An exposed strand edge poses a particular chemical problem: its backbone hydrogen bonds are already satisfied by water, and a binder must replace them while accommodating the side chains alongside. On this target, a thioesterase family protein from Mycolicibacterium, those side chains were a mix of aromatic, polar and acidic groups, with a helix close by.

Target sequence: MAEPVTFGPFEHQVGIEDTARVLGSGALEVLGTPRMLAWLEHATCHVMSTELEDTHTSLGVRVEVDHLRPSAVGSTVAITVRIESRSPKSVTFVVDAVSPDRPDKPLASGRITRAIVHTEDFLRRL

Starting minibinder, 64 residues: MIYIFKNAKSAKVKKTKEGLFIQIIDKKGKPFNMVGFSKSILKKYDVKVYKDEDGNVVVKKERK

A model of the two together, with the target as the first chain:
């Protein structure tokens, strides 16, 4: 019965260091897909940090995201995420990115799954 | 840019090395949303959090 809770926006401004050219993911000075994915994942990480006890953390384990439109240096990306499903060991988020000026034209959309782990136990097994 | 949160009692502001994060608290004291601004936003913008005349929590981003 509970409605899914949407978190955000989480805002970032595209800098030169975020471009595909600098990241090595393309030739152009536009927001690189790896950076977009990192920003989307970071939003899900922030949400999980409010949900978990200090003994636990989460790890991104699956990313299914379309990078739909380019973002120029100096532009703003606003990210929202919501929990779609949860099990004892994982949470799946629906993630979206828009320009605040053009919220009707998505920049990226998809799903990110995070695994829930006990931090010390996970690190001991590396 | 202005983000208005109706049905909110307060906001909890946390400044970190990654940016500014604002947790939006409902009237029962429970968080139900979060707004974040990375360092790159904060270099160019001031962010203000306040209650408007109707008691809504407002998060306003203004260019410096």
């Amino acid at each position: 019965m509970a409605e899914p809770v949407t978190f955000g926006p989480f805002e970032h401004q595209v800098g030169i260091e975020d471009t595909a050219r600098v990241l090595g993911s393309g030739a152009l000075e536009v927001l690189g897909t790896p950076r977009m994915l990192a920003w989307l994942e970071h939003a899900t990480c922030h949400v999980m940090s409010t949900e978990l006890e200090d003994t636990h953390t989460s790890l991104g384990v699956r990313v299914e995201v379309d990078h739909l439109r380019p973002s120029a240096v100096g532009s703003t990306v606003a990210i929202t995420v919501r929990i779609e499903s949860r099990s004892p060991k994982s949470v799946t988020f629906v993630v979206d990115a828009v320009s605040p000026d053009r919220p009707d034209k998505p920049l990226a959309s998809g799903r990110i799954t995070r695994a829930i782990v006990h931090t010390e136990d996970f690190l001991r097994r590396l | 840019m202005i983000y208005i949160f109706k049905n909110a009692k307060s906001a909890k502001v946390k400044k970190t090395k990654e940016g500014l994060f604002i947790q939006i608290i409902d009237k029962k004291g429970k968080p139900f949303n979060m707004v974040g601004f990375s360092k790159s936003i904060l270099k160019k913008y001031d962010v203000k959090v306040y209650k408007d005349e109707d008691g809504n929590v407002v998060v306003k981003k203004e260019r410096k």

All structures and binding changes here were computed from predicted interfaces, not measured.

At the start, binder residues 33 to 38 formed a strand running along target T6 to H12. Binder F21 lay against the target helix, and a binder helix covered target Q13. Every substitution below was made in the binder, on the best design so far, called the reference.

## Round 1: Y3M/F37N

Binder Y3 rested on target P9 and hydrogen-bonded to target E11, which binder F37 also touched. The modeled complex suggested that Y3M/F37N greatly loosened binding relative to the starting design. No reliable pose emerged. Losing two aromatic side chains around target E11 may have left the strand pairing poorly supported.

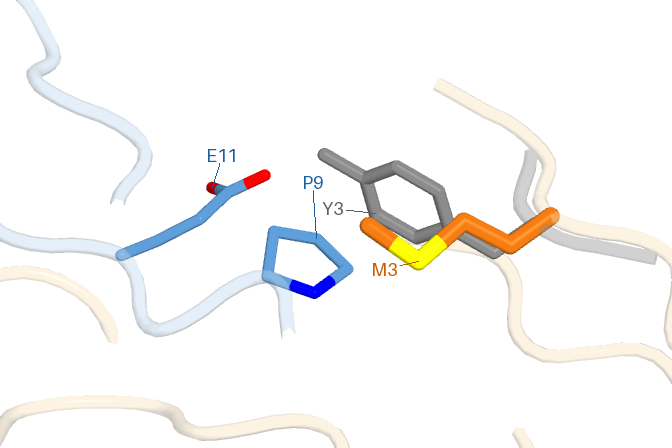
Y3M laid onto the earlier pose, with the old side chain gray, the new one orange, and target P9 and E11 blue. Here and below, any dashes link polar atoms that lie close in one sampled model; the text counts only contacts that most of the models share.

## Round 2: N33V/K61E

Binder N33 hydrogen-bonded to the backbone of target T6 and G8, and binder K61 formed a salt bridge with target E11. The short version for N33V/K61E: likely much worse binding. The binder could not be placed with confidence. Valine has no polar side-chain group and glutamate could repel target E11, so either might have been responsible.

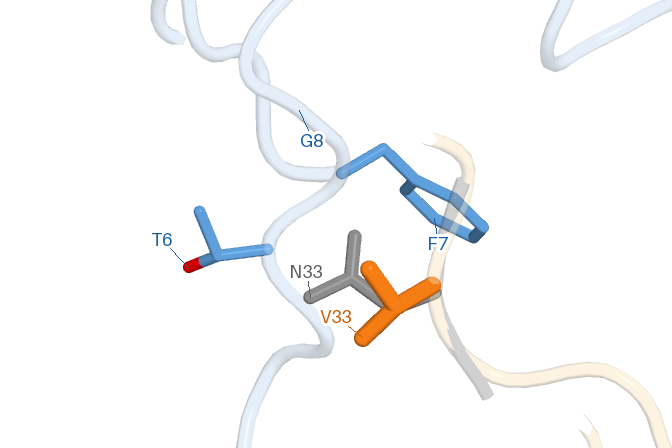
N33V laid onto the earlier pose, beside target T6, F7 and G8.

## Round 3: M1R/P31V

Binder M1 grazed target P100, while binder P31 had no lasting contact. Our model suggested that M1R/P31V enhanced recognition of the target, and the pair entered the reference. R1 lay against target P100 and hydrogen-bonded to its backbone, and V31 reached target T50. A wider footprint may have helped, though neither substitution was tested alone.

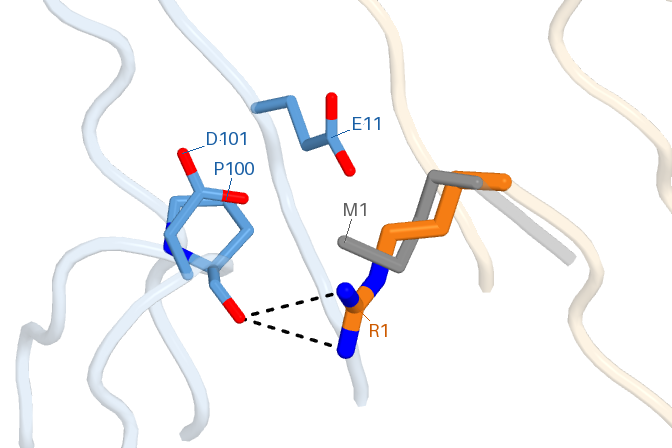
M1R near target E11, P100 and D101.

## Round 4: F21V/M34F

Binder F21 contacted target F10, H42 and H46. Binder M34 paired its backbone with target G8 and nestled against target F10, H46 and T50. Under F21V/M34F, the interface was predicted to become far weaker. There was no dependable pose to inspect. Shrinking one side chain while making the other bulky and rigid probably spoiled the fit, although both stayed hydrophobic.

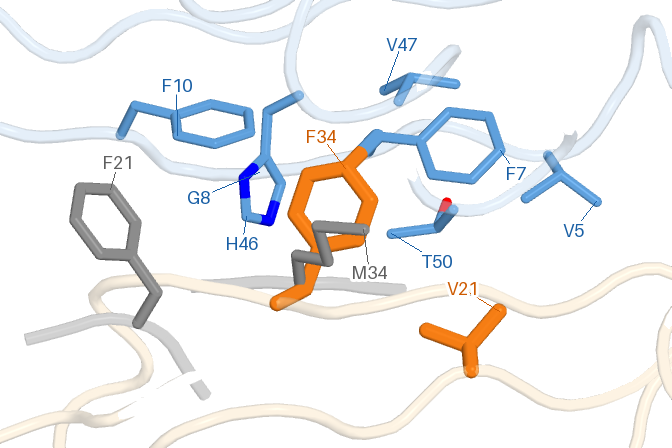
F21V/M34F with target residues including F10, H46 and T50.

## Round 5: S40L

Binder S40 touched target Q13 and hydrogen-bonded to its backbone. The modeled complex suggested that S40L left binding about unchanged, so serine stayed. Leucine still touched target Q13 without the hydrogen bond, and a bond from binder E18 to target H42 also disappeared. Those bonds may have been worth little, or leucine's larger surface may have compensated.

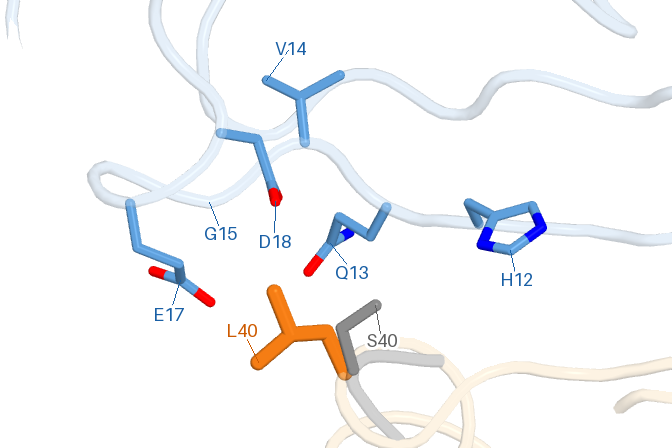
S40L beside target H12, Q13 and their neighbors.

## Round 6: K44R/K61F

Binder K44 leaned on target Q13, and binder K61 paired with the charge of target E11. For K44R/K61F, the prediction in short was worse binding. R44 only brushed target Q13. Binder F61 and Y3 settled against target E11, but the salt bridge was gone. Surrounding a carboxylate with rings while removing its countercharge was a plausible cost, as was the poorer contact at position 44.

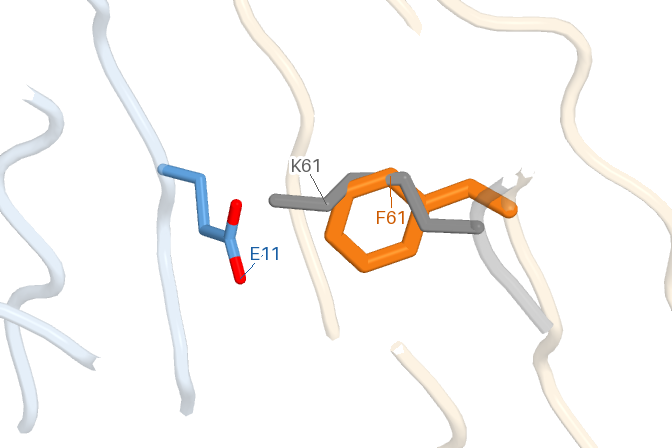
K61F beside target E11.

## Round 7: M34R/V35I

Binder M34 sat against target F10, H46 and T50, and binder V35 against target P9. Our model suggested that M34R/V35I severely hindered recognition. It gave no trustworthy pose. Forcing a charge into a snug, partly aromatic patch seemed a likelier problem than the extra carbon of isoleucine, but the two were not separated.

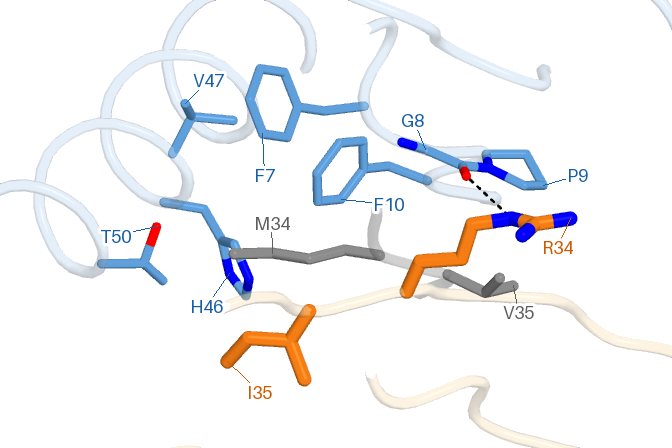
M34R/V35I with target residues including P9, F10 and H46.

## Round 8: R1E

Binder R1 touched target P100 and hydrogen-bonded to its backbone. Under R1E, the interface was expected to become neither stronger nor weaker, and arginine was retained. E1 gave up those contacts and sat near the like charge of target E11. The contacts did not explain this tolerance, which hinted that P31V had mattered more in round 3.

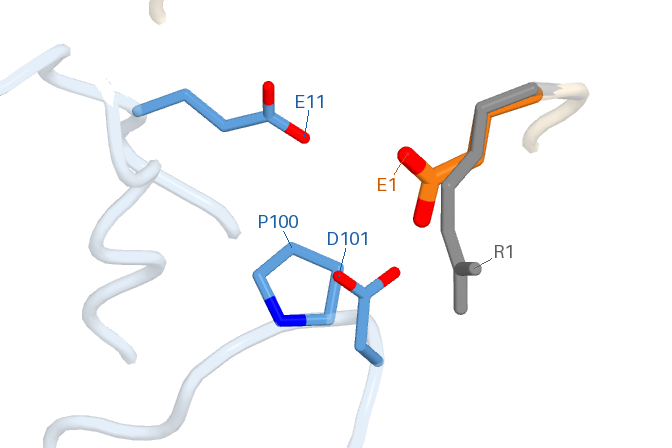
R1E near target E11, P100 and D101.

## Round 9: M34N/K44T

Binder M34 lay between target F10 and the target helix, while binder K44 met target Q13. The modeled complex suggested that M34N/K44T loosened binding sharply. The binder's placement became uncertain. Short, polar asparagine probably could not replace methionine's packing. That reading fitted rounds 4 and 7, though each loss of M34 came with another substitution.

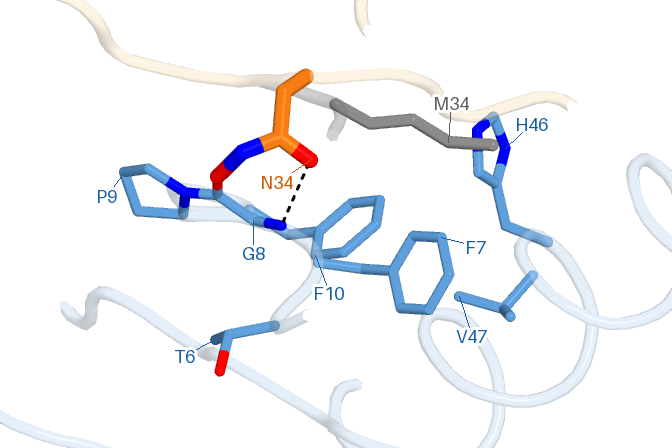
M34N with target residues including G8, F10 and H46.

## Round 10: I2K/Q23K

Binder I2 made no consistent contact, and binder Q23 only skimmed target T50. The short version for I2K/Q23K: better predicted binding, and both lysines were carried forward. K2 still had no steady partner and K23 still skimmed target T50, so their contacts did not explain the gain. Added positive charge might have suited the acidic residues around the site.

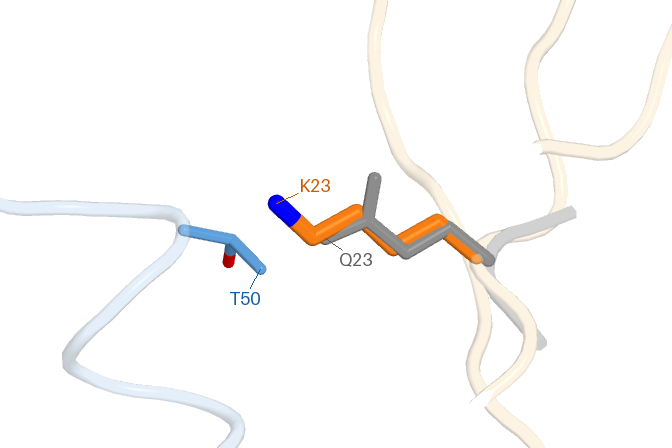
Q23K beside target T50.

## Round 11: R1M/V35G

Binder R1 now formed a salt bridge with target D101 besides engaging target P100, and binder V35 covered target P9. Our model suggested that R1M/V35G hindered recognition. M1 kept only nonpolar contact with target P100, and G35 scarcely reached the target. Binder M34 gained contact with target V47 and T50, but binder F21 and S40 lost packing on target F10 and Q13, respectively. Since R1E had been tolerated, glycine was the likelier cause, as it removes a side chain and makes strands more flexible.

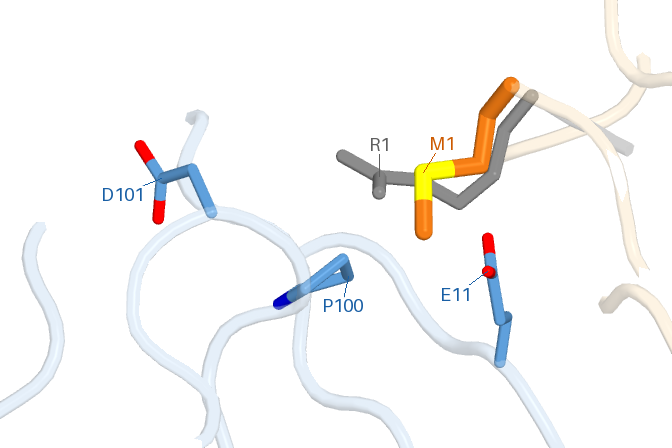
R1M near target E11, P100 and D101.

## Round 12: K30I/S38L

Binder K30 had no regular partner. Binder S38 touched target H12 and bonded to the backbone of target E11 through both its backbone and its hydroxyl. Under K30I/S38L, the computed interface became far weaker. I30 stayed unengaged, and L38 kept the backbone pairing and packing without the hydroxyl bond. Binder V31 left target T50, while binder E18 gained a hydrogen bond to target H46. Leucine may have crowded the strand's end, though I30 could have contributed.

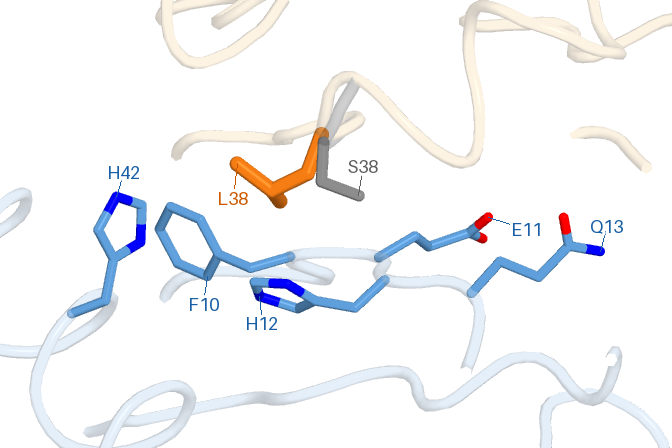
S38L with target residues including E11, H12 and H42.

## Round 13: G36P/K61L

Binder G36 made backbone hydrogen bonds with target P9 and E11, and binder K61 held its salt bridge to the latter. The modeled complex suggested that G36P/K61L loosened binding. The binder shifted, with P36 resting unpaired on target G8, P9 and F10, and L61 disengaged. Binder R1 took over the salt bridge, but binder F21 and M34 came off target F10, and binder V31 off target T50. Proline lacks a backbone NH, which probably disrupted the pairing, although K61L may have shared the cost.

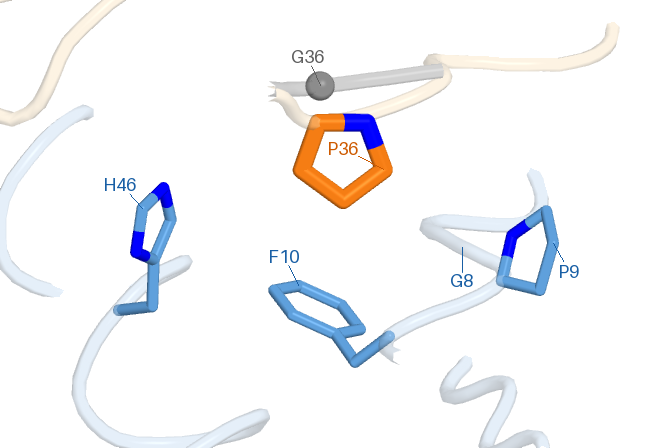
G36P near target G8, P9, F10 and H46, with the old binder laid onto the new pose.

## Round 14: S40P/K44R

Binder S40 and K44 both touched and hydrogen-bonded to target Q13. For S40P/K44R, the prediction in short was much worse binding. The pose moved, neither new residue held a contact, and binder V31 lost target T50. Because S40L had been tolerated, the missing hydroxyl was an unlikely explanation. Proline may have altered the binder helix, and R44, also present in round 6, remained suspect.

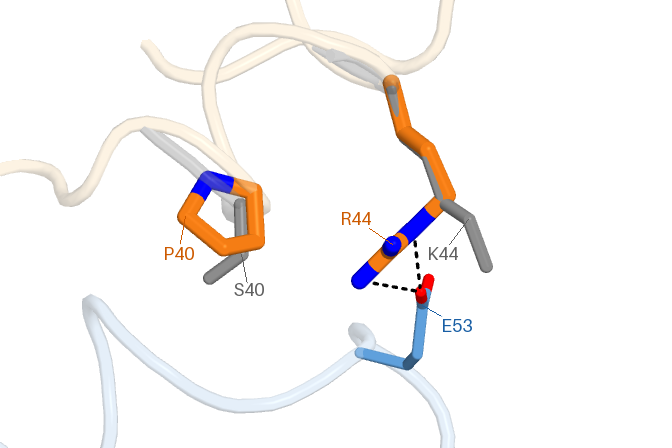
S40P/K44R with target E53, the old binder laid onto the new pose.

## Round 15: N33L

The side-chain amide of binder N33 bonded to the backbone of target T6 and G8. Our model suggested that N33L strongly hindered recognition. No convincing pose was found. Leucine is close to asparagine in size and branching, so this lone substitution pointed to the amide's hydrogen bonds as important, consistent with round 2.

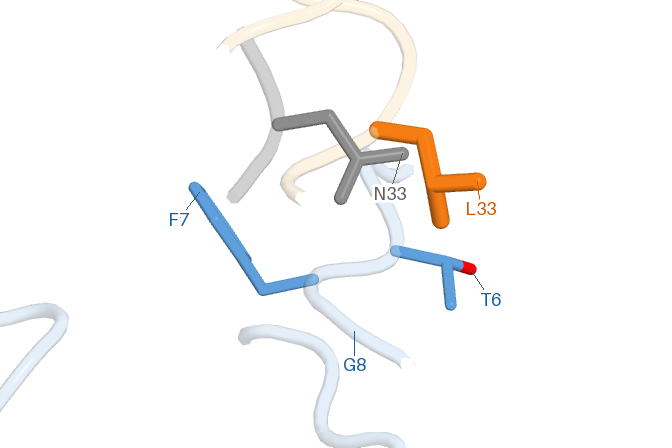
N33L beside target T6, F7 and G8.

## Round 16: G36F

Binder G36 paired with target P9 and E11 through its backbone. Under G36F, the interface was predicted to become stronger, and this variant became the reference. F36 preserved the pairing and set its ring against target F10, H12 and H42. Binder F21 gave up target F10, binder S38 its hydroxyl bond to target E11, and binder S40 its packing on target Q13. Filling the space among the target's aromatic rings apparently outweighed those losses.

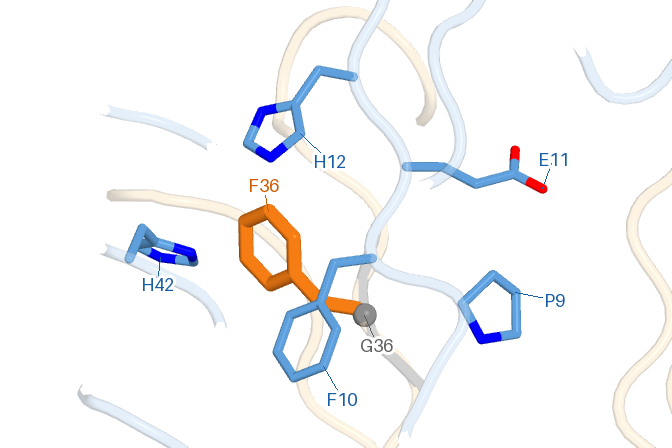
G36F among target P9, F10, E11, H12 and H42.

## Round 17: V31P/F36G

Binder V31 touched target T50, and binder F36 lay among target F10, H12 and H42. The modeled complex suggested that V31P/F36G, which restored two starting residues, greatly loosened binding. The pose shifted, P31 held no contact, and G36 kept only its backbone bonds. Strand pairing seemingly could not make up for the lost side-chain packing.

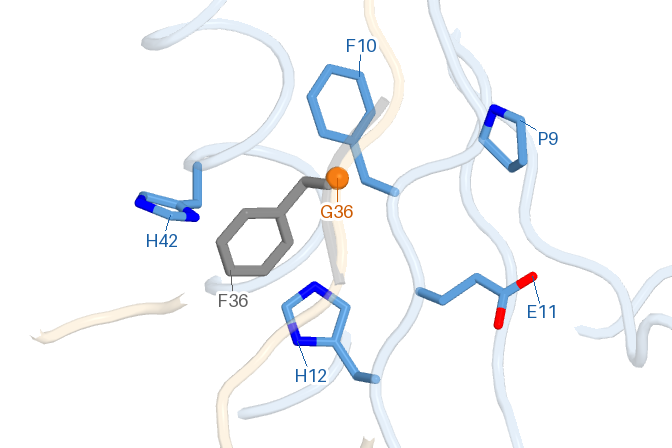
F36G among target P9, F10, E11, H12 and H42.

## Round 18: Y3I/F36L

Binder Y3 engaged target P9 and E11, while binder F36 supplied both strand pairing and aromatic packing. The short version for Y3I/F36L: much worse predicted binding. The binder moved, leaving I3 faintly touching the target helix and L36 against target V5 and F7, with a backbone hydrogen bond to target T50. Binder R1 lost target P100, and binder F21 lost target H42. One or both rings probably helped hold the strand in register.

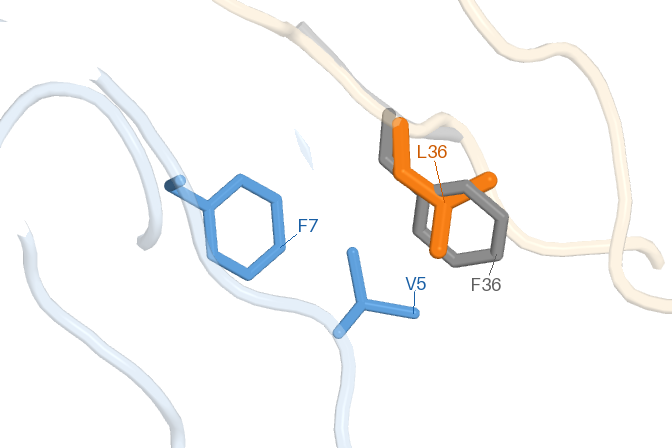
F36L near target V5 and F7, with the old binder laid onto the new pose.

## The resulting design and what the site favored

The best design came from round 16, carried M1R/I2K/Q23K/P31V/G36F, and was predicted to bind far better than the start, with a confidently modeled interface.

Final sequence: RKYIFKNAKSAKVKKTKEGLFIKIIDKKGKVFNMVFFSKSILKKYDVKVYKDEDGNVVVKKERK

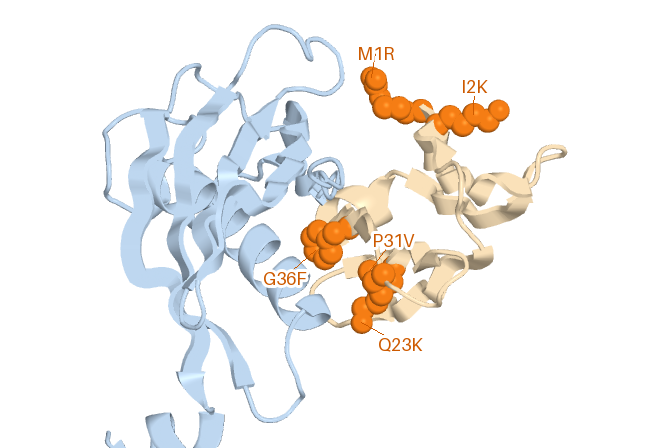
The final complex, with the target pale blue, the binder pale orange and side chains that differ from the start as orange spheres.

The predictions favored a binder strand paired with target G8, P9 and E11 through binder positions 34, 36 and 38. The clearest side-chain preferences, each shown by a single substitution, were asparagine at 33 to bond with the target backbone and phenylalanine at 36 to meet target F10, H12 and H42.

Paired substitutions gave less certain support for the binder's flexible, nonpolar M34, small S38, valines at 31 and 35, and aromatic residues at 3, 21 and 37. They also favored lysine at 61 opposite target E11, lysine at 44 beside target Q13, and the lysine pair at 2 and 23. Binder I41 touched target E11, H12, Q13 and T76 but was never varied, while binder positions 1 and 40 each tolerated a very different residue.

The predictions argued against proline in the binder's pairing strand or at 40, charged or polar residues at 34, and nonpolar replacements for binder N33 or K61, whose side chains met polar groups on the target.